The target, a peptidase A2 domain-containing protein from a marine sediment metagenome: MQPPAKSFTSSYDRMSRVLQNEVHITDAFKPSSITGTISPQTLNAKKYSAIWDTGATGTVITQKVVNDLGLKQVGVTQLTTASGKKDDAPLYLVAIFLPNLVYRSELMVVEASVTGNAEVLIGMDIIGSGDFAVTNKDGKTVFTFRMPSIERIDFAKQQPRISSPPGKIGRNDPCPCGSGKKFKKCHGK

The starting design, a 90-residue minibinder: VDEVLRELPLPPRAEVRDARGNYLRVTKRREGDRLRVEREVLVGGVRDVRVFFFALEQLAAGDEEKRSRVFDAIRAMWREVREADRAARQ

Predicted starting complex, target first:
Amino acid sequence: MQPPAKSFTSSYDRMSRVLQNEVHITDAFKPSSITGTISPQTLNAKKYSAIWDTGATGTVITQKVVNDLGLKQVGVTQLTTASGKKDDAPLYLVAIFLPNLVYRSELMVVEASVTGNAEVLIGMDIIGSGDFAVTNKDGKTVFTFRMPSIERIDFAKQQPRISSPPGKIGRNDPCPCGSGKKFKKCHGK
Amino acid sequence: VDEVLRELPLPPRAEVRDARGNYLRVTKRREGDRLRVEREVLVGGVRDVRVFFFALEQLAAGDEEKRSRVFDAIRAMWREVREADRAARQ
Repeated sequence: MQPPAKSFTSSYDRMSRVLQNEVHITDAFKPSSITGTISPQTLNAKKYSAIWDTGATGTVITQKVVNDLGLKQVGVTQLTTASGKKDDAPLYLVAIFLPNLVYRSELMVVEASVTGNAEVLIGMDIIGSGDFAVTNKDGKTVFTFRMPSIERIDFAKQQPRISSPPGKIGRNDPCPCGSGKKFKKCHGK
Repeated sequence: VDEVLRELPLPPRAEVRDARGNYLRVTKRREGDRLRVEREVLVGGVRDVRVFFFALEQLAAGDEEKRSRVFDAIRAMWREVREADRAARQ
């Protein structure tokens, strides 16, 4: 029994080199202990700007986030940076709300610096839990995410459309679907 | 301290692999005064490892709710392996 996927889309009216949106963070919670609606508002979660980074193994919050929320350190973790490994990076347990009520109620995050004007760096611990896509058609960046993962997309199995309208496809021509079968044995039956 | 470890009766290691050699592996072990928890993923030749350390005396001395939330986060890693293993068998 799989819960229905929840998703969001963040759109830009131009090309963006940074995938950034707003998230809400609060202390970790057990969903079963919450009566009523689970939302950033009902949990008094605070809003932060987040950069999405597939190159980050784990999600990062800044010291400002820790201080704002009064978070208590729960451990330490290893953090690999350009300058080397650090075995004592502070570890916290948080809840994070992504747009459209996509959330993680218990997420282990590390405190570190985040570049730019963001206070959160979303890593593969979140991205790898769902489906994540970025498109740039017409120079307008869109990125979208859903959780859990429900689809495998493989652009390498797509064929460019090179055919005329279907009525012009001969019976012995390759089927335009890319199956490798003749049209008469596939979509021309 | 030992009571804390008994509250987390997970097997020391769990793993799921697919036919391509991708895997998800979780381990836990005591390392002196700390509990070491490790999550390792290999997908498409890219290996990600996260290592977490929790001070056992802080877990034992801390309030029960904080300990419970930490343990739920650790249990979620083992649950992730079980869910992946069930999906792979279907």

The site on the target included the strand residues V74 to T77, L91, L93 and M108, with loops contributing A28 to K30, T57, G58, K72, Q73 and E106. The binder's fourth strand ran alongside it, V51 and F53 hydrogen bonding to target T77 and V76, while F52 and F54 lay against target L91 and M108. The binder's third helix reached from target V74 across to D27 and K30. All structures and outcomes described here were computed, with each design judged at its predicted interface, and none was measured.

## Design 1: F52I/R69F

With F52I/R69F applied, binding to the target was presumably maintained. On the binder's strand, the smaller I52 still met target L91 but no longer reached M108. On the helix, R69 had formed a salt bridge with target D27 and a hydrogen bond to the backbone of A28. F69 gave up both and spread over A28, F29, K30, L93 and E106. Elsewhere, binder K66 picked up D27, while R50 lost target T57 and D125 and F54 lost V74. Gains and losses may have cancelled, and the starting sequence remained the working design.

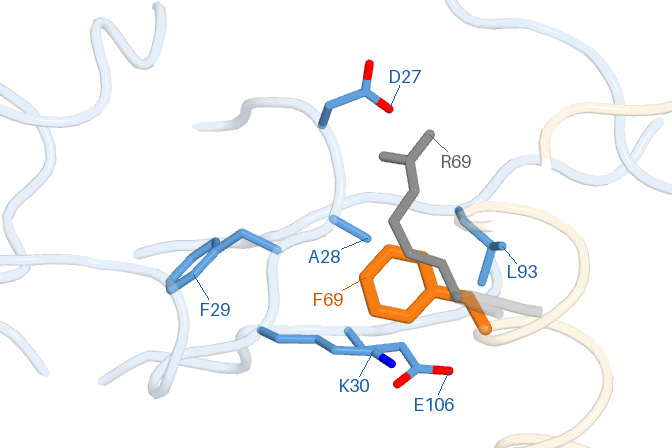
R69F beside target D27, A28, F29, K30, L93 and E106, with the old side chain in gray, the new one in orange and target residues in blue. The close-ups each come from a single predicted structure, whose polar contacts are dashed; the text goes by what most predictions agree on, which may be fewer bonds.

## Design 2: F53Y

F53Y was predicted to render the binder neither more nor less potent at binding the target. Both rings rested on target V76, and both residues made the same backbone hydrogen bond with it. A bond between main chains does not involve the side chain, and the added hydroxyl found no partner, which probably explains the tolerance. The swap was not kept.

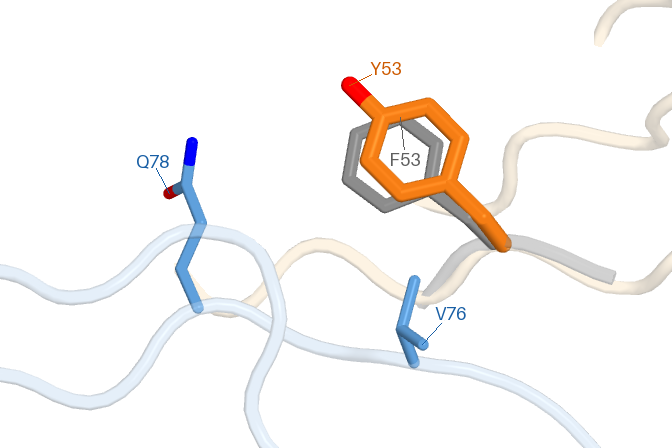
F53Y with target V76 and Q78.

## Design 3: V70F/I74L

Here V70F/I74L lowered predicted binding. Both positions lie on the binder's third helix. V70 had sat against target V74, whereas F70 left it and only grazed L93 and M108. I74 had brushed M108, and L74 made no lasting contact. A larger hydrophobic side chain helps only if its shape suits the space, and the ring apparently fitted poorly, though either swap could have caused the decline. Both were dropped.

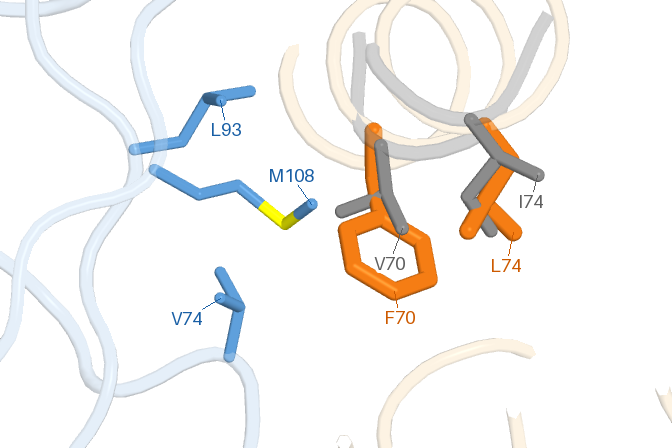
V70F/I74L with target V74, L93 and M108.

## Design 4: R79E

For R79E, the model expected binding to hold. Neither side chain at this third-helix position engaged the target steadily, so reversing the charge probably had little to act on. Binder M77 lost its contact with target M108 at no evident cost. The working design was unchanged.

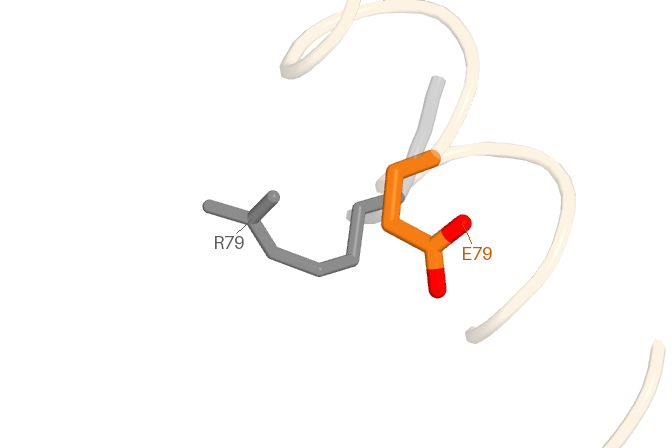
R79E, with no target residue near enough to be drawn.

## Design 5: R50Q/K66L

The R50Q/K66L change helped binding in the prediction. On the strand, R50 had lain against target T57 and G58 and formed a salt bridge with D125, while Q50 kept only T57. On the helix, L66 preserved the lysine's contact with target V74 but could not supply its hydrogen bond to the backbone of Q73. Binder Q58, on the second helix, now bonded to that backbone.

Leucine is a natural neighbor for valine, and exposed salt bridges often contribute little because water competes for both charges. Either point may bear on the result, but the two swaps were not separated. This became the working design.

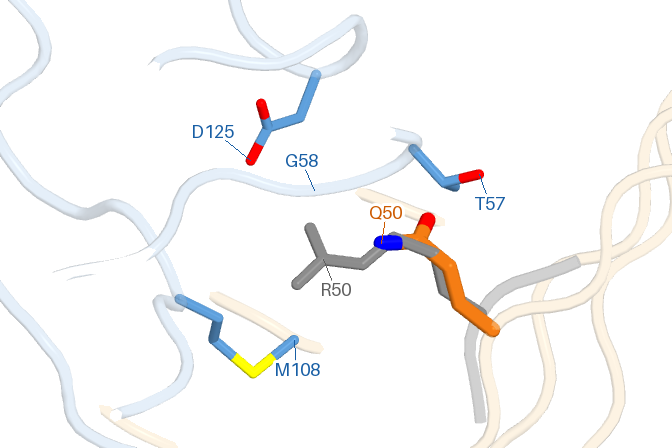
R50Q with target T57, G58, M108 and D125.

## Design 6: F54M

Probably, F54M left the binder holding the target less tightly. In the working design, this strand phenylalanine covered target V74 and M108. Methionine retained M108 and reached L91 but let go of V74. The bond from binder Q58 to target Q73 and the salt bridge from R69 to D27 also disappeared. A flexible chain seemed a poor substitute for a broad, rigid ring, which may have steadied the surrounding contacts. F54 was retained.

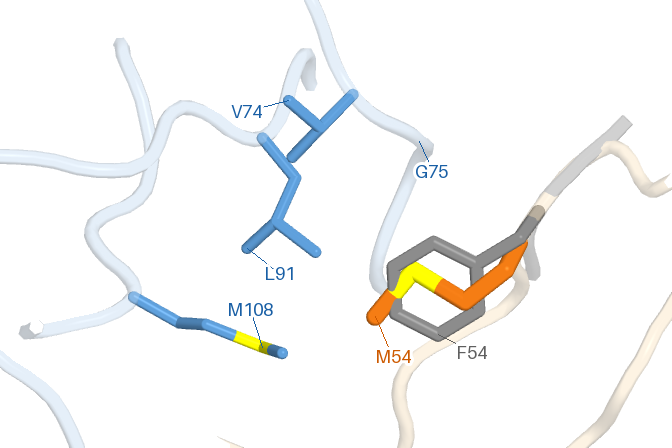
F54M with target V74, G75, L91 and M108.

## Design 7: F52M/A73K

With F52M/A73K applied, predicted binding was about the same. M52 reached both target L91 and M108, as the phenylalanine had. On the helix, A73 had only skimmed L93 and M108, and K73 leaned on M108, presumably through the hydrocarbon part of its chain. Binder F54 gained target G75 while Q50 lost T57. Position 52 thus appeared more accommodating of methionine than position 54, although the second swap clouds the comparison. Neither swap was carried forward.

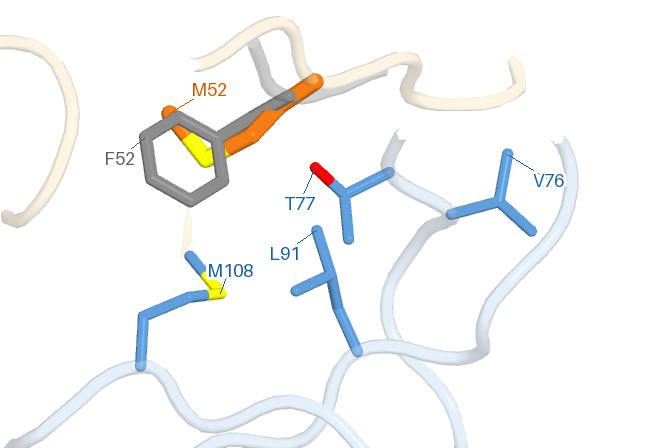
F52M with target V76, T77, L91 and M108.

## Design 8: D48I

D48I rendered the binder less potent at binding the target, according to the model. The strand residue D48 had made only glancing contact with target T57, and isoleucine pressed against it more fully. The contacts therefore did not explain the decline. One possibility is that a threonine in a loop is better matched by a polar neighbor able to accept a hydrogen bond. D48 stayed.

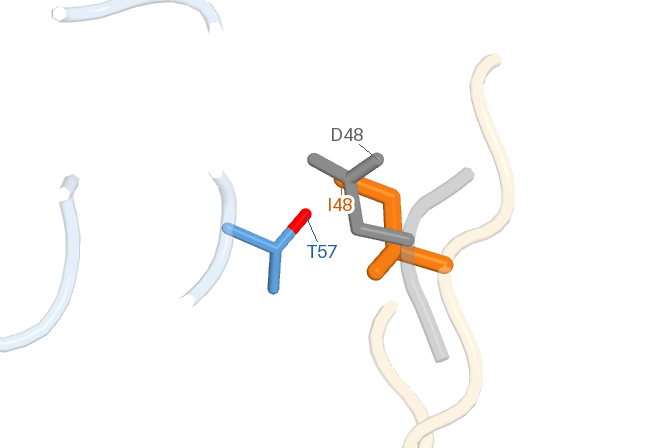
D48I with target T57.

## Design 9: Q58V/S68K

Here Q58V/S68K lowered predicted binding sharply. Binder Q58 had hydrogen bonded to the backbone of target Q73, and S68 to target K30. Neither replacement held any steady contact. Valine has no polar group to offer, and a lysine at 68 would bring positive charge toward another lysine. Losing polar links at two separate parts of the site plausibly accounted for the size of the fall, and the pair was discarded.

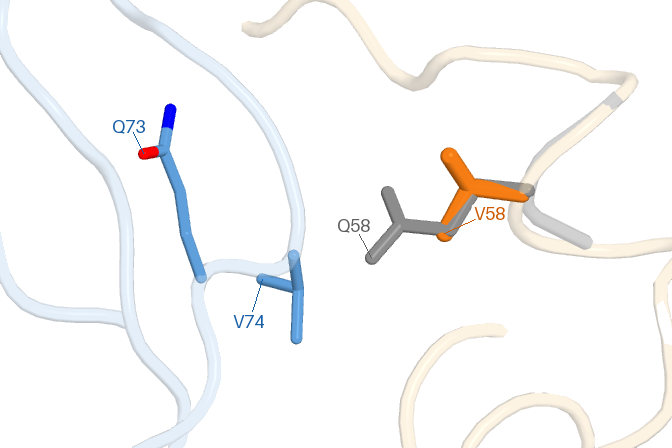
Q58V with target Q73 and V74.

## Design 10: L66Q/R69I

For L66Q/R69I, the model expected binding to rise. Q66 only brushed target K72 and V74, a looser contact than leucine had made with V74. I69 abandoned the arginine's bonds to target D27 and A28 and settled among A28, F29, K30, L93 and E106. Further contacts appeared between binder F52 and target T77, V70 and L93, and D72 and E106.

This patch offers nonpolar surface, including the stems of its charged residues, and isoleucine may have covered it well enough to seat the helix more closely. F69 had reached the same residues in design 1 without a net gain, but with a different accompanying swap, so position 69 cannot be given sole credit. Both swaps entered the working design.

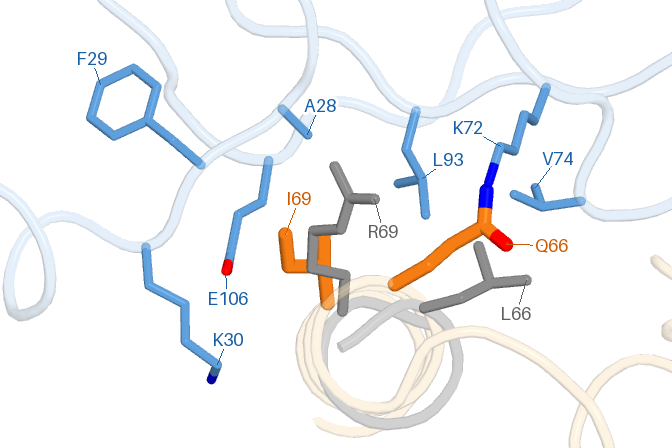
L66Q/R69I with target A28, F29, K30, K72, V74, L93 and E106.

## Design 11: F53P/M77E

The F53P/M77E change hurt predicted binding severely, and the model could no longer place the binder reliably. F53 had shared a backbone hydrogen bond with target V76. Proline lacks an amide hydrogen and distorts strands, making it the likelier culprit. However, M77E also put a charge where the helix had lightly touched the hydrophobic M108 of the target. Neither was kept.

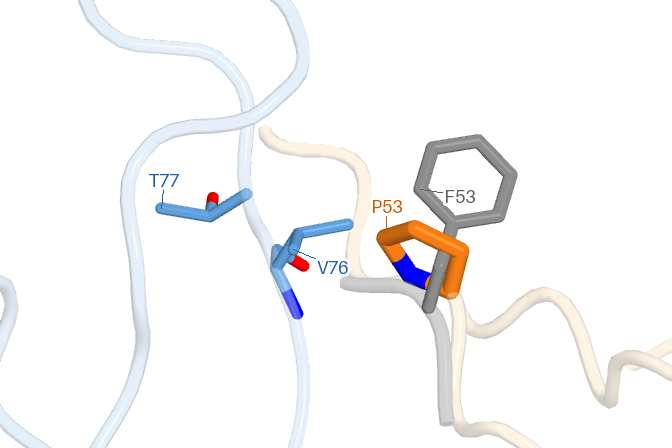
F53P laid onto the earlier design's pose, with target V76 and T77.

## Design 12: E57A

Probably, E57A left the binder holding the target far less tightly, and again no dependable pose emerged. E57, on the binder's second helix, had made no steady contact with the target, so the interface offered no explanation. It may have supported the binder's own structure next to Q58, or the prediction may simply have been sensitive to this swap. E57 was retained.

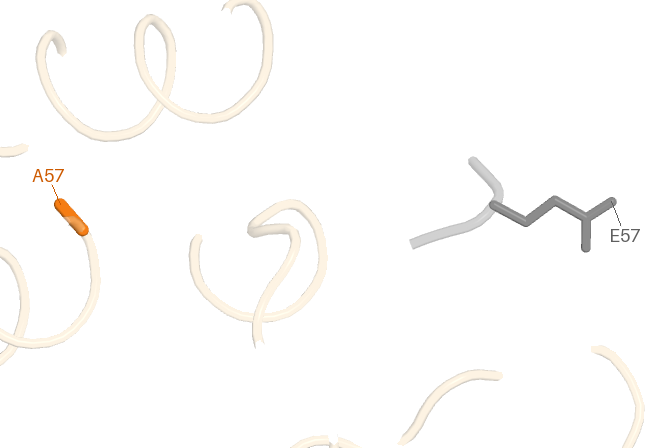
E57A laid onto the earlier design's pose, with no target residue near enough to be drawn.

## Design 13: G62F

With G62F applied, binding to the target was presumably enhanced. The glycine, in a binder loop, had contributed no lasting contact. Phenylalanine reached out to target K72 and V74, where a flat ring could cover both the lysine's hydrocarbon stem and the valine's methyl groups. As this swap was made alone and no other contact changed, the added nonpolar surface was the likely source of the gain. F62 joined the working design.

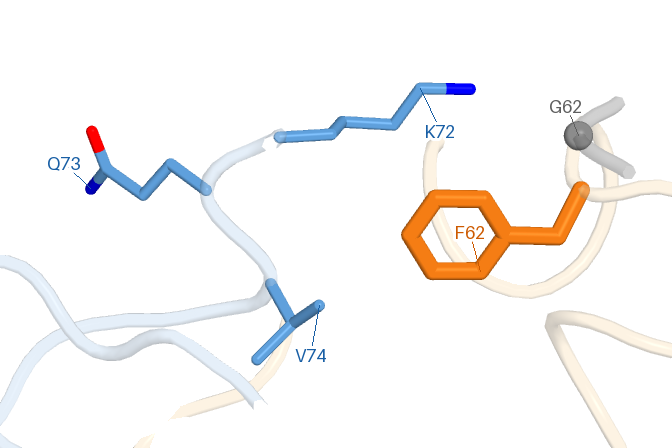
G62F with target K72, Q73 and V74.

## Design 14: F62Y/S68A

F62Y/S68A was predicted to render the binder less potent. Y62 made only light contact with target K72, Q73 and V74. A68 lost the serine's hydrogen bond to target K30 and scarcely met that residue, while binder I69 slipped off L93. Adding one hydroxyl and removing another thus seemed to loosen both regions, in unknown proportions. The working design stood.

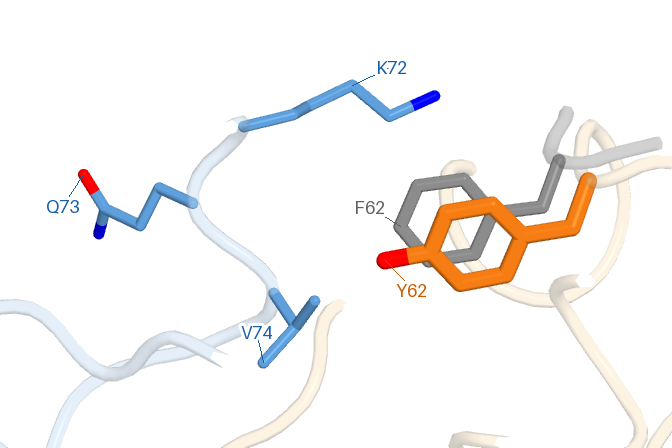
F62Y with target K72, Q73 and V74.

## Design 15: Q58L/F62W

Here Q58L/F62W lowered computed binding. W62 lay against target K72 and V74 just as phenylalanine had, so the larger ring found no new partner. L58 stayed near target Q73 but could not hydrogen bond to its backbone. That missing bond was the clearest difference, though a cost from the bulkier tryptophan could not be excluded. Both swaps were set aside.

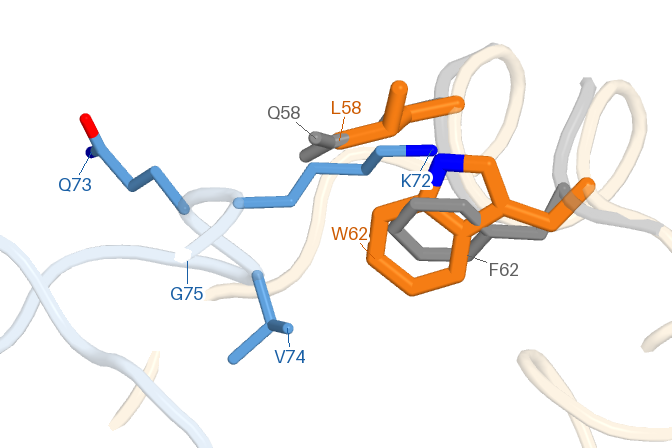
Q58L/F62W with target K72, Q73, V74 and G75.

## Design 16: F54N

For F54N, the model expected binding to fall steeply, and it found no convincing arrangement of the complex. Asparagine is small and polar, and could hardly replace a ring lying over target V74 and M108. Together with the milder decline for methionine, this suggested that position 54 needed both hydrophobicity and aromatic bulk. F54 stayed.

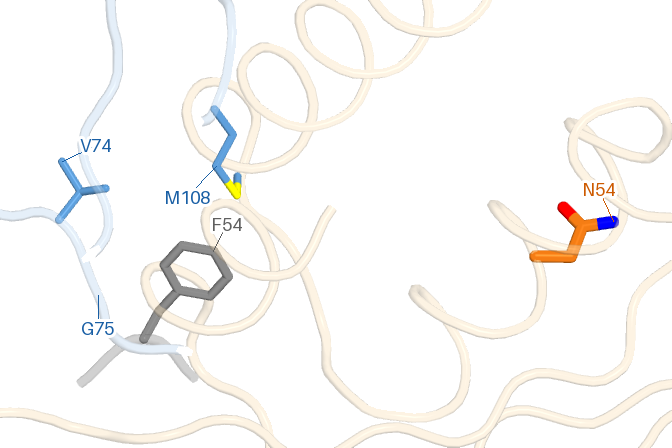
F54N laid onto the earlier design's pose, with target V74, G75 and M108.

## Design 17: F62I

The F62I change hurt predicted binding badly. Isoleucine kept no steady hold on target K72 or V74, and binder F54 also came away from V74. Hydrophobicity alone was evidently insufficient. A shorter side chain, branched close to the backbone, may have lacked the reach and also altered the loop's shape. F62 was retained.

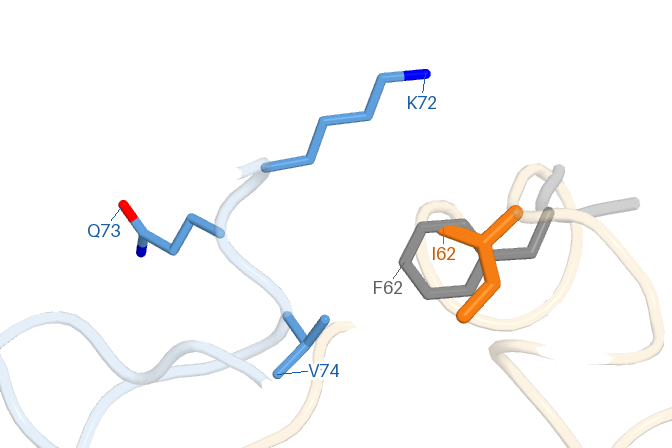
F62I with target K72, Q73 and V74.

## Design 18: Q58L/A73L

Probably, Q58L/A73L left the binder holding the target less tightly. L58 exchanged the hydrogen bond to target Q73 for contact with V74. L73 met target E106 and M108 more fully than alanine had, and binder E65 gained a bond to the backbone of K30. Against this, binder F54 lost V74 and D72 lost its close contact with E106. The leucines may have displaced better-fitting neighbors, and neither was kept.

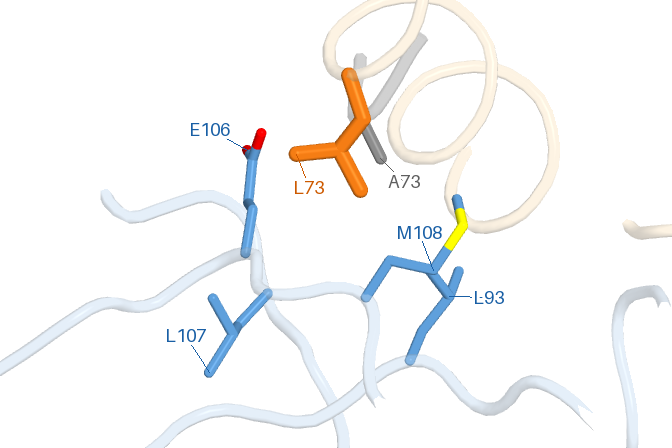
A73L with target L93, E106, L107 and M108.

## What the target wants

The best design overall was design 13: VDEVLRELPLPPRAEVRDARGNYLRVTKRREGDRLRVEREVLVGGVRDVQVFFFALEQLAAFDEEQRSIVFDAIRAMWREVREADRAARQ

It carried R50Q/G62F/K66Q/R69I relative to the start. Its interface was modelled with confidence, and its predicted binding was far better than that of the starting design.

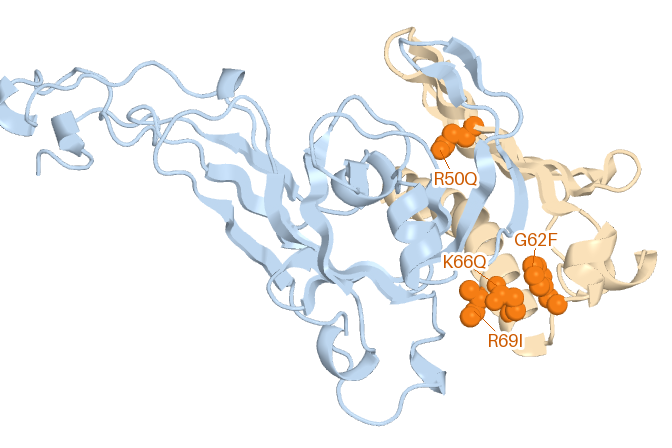
The whole final complex, with the target in pale blue, the binder in pale orange and the side chains that differ from the start as orange spheres.

The predictions favored a binder strand bonded to target V76 and T77 through the backbone of residues 53 and 51. Position 53 accepted phenylalanine or tyrosine, and position 52 appeared to tolerate several hydrophobic side chains over target L91. Position 54 preferred phenylalanine against V74 and M108. Phenylalanine at 62, covering target K72 and V74, gave the one gain traceable to a single swap. On the helix, the favored arrangement placed I69 in the patch around target F29 and L93, with the compact V70 against V74 and L93.

Polar residues bordered this nonpolar center. Binder D48 hydrogen bonded to target T57, Q58 to the backbone of Q73, and S68 to K30, which also formed a salt bridge with binder D72. Every design that replaced D48, Q58 or S68 fared worse, although the latter two were never changed alone. The starting salt bridges to target D27 and D125, by contrast, appeared dispensable.

The predictions argued against proline in the pairing strand, a polar or flexible residue at 54, isoleucine at 62, extra bulk at 70 and alanine in place of E57. They favored nonpolar side chains shaped to their particular patch of the target, with the surrounding hydrogen bonds left intact.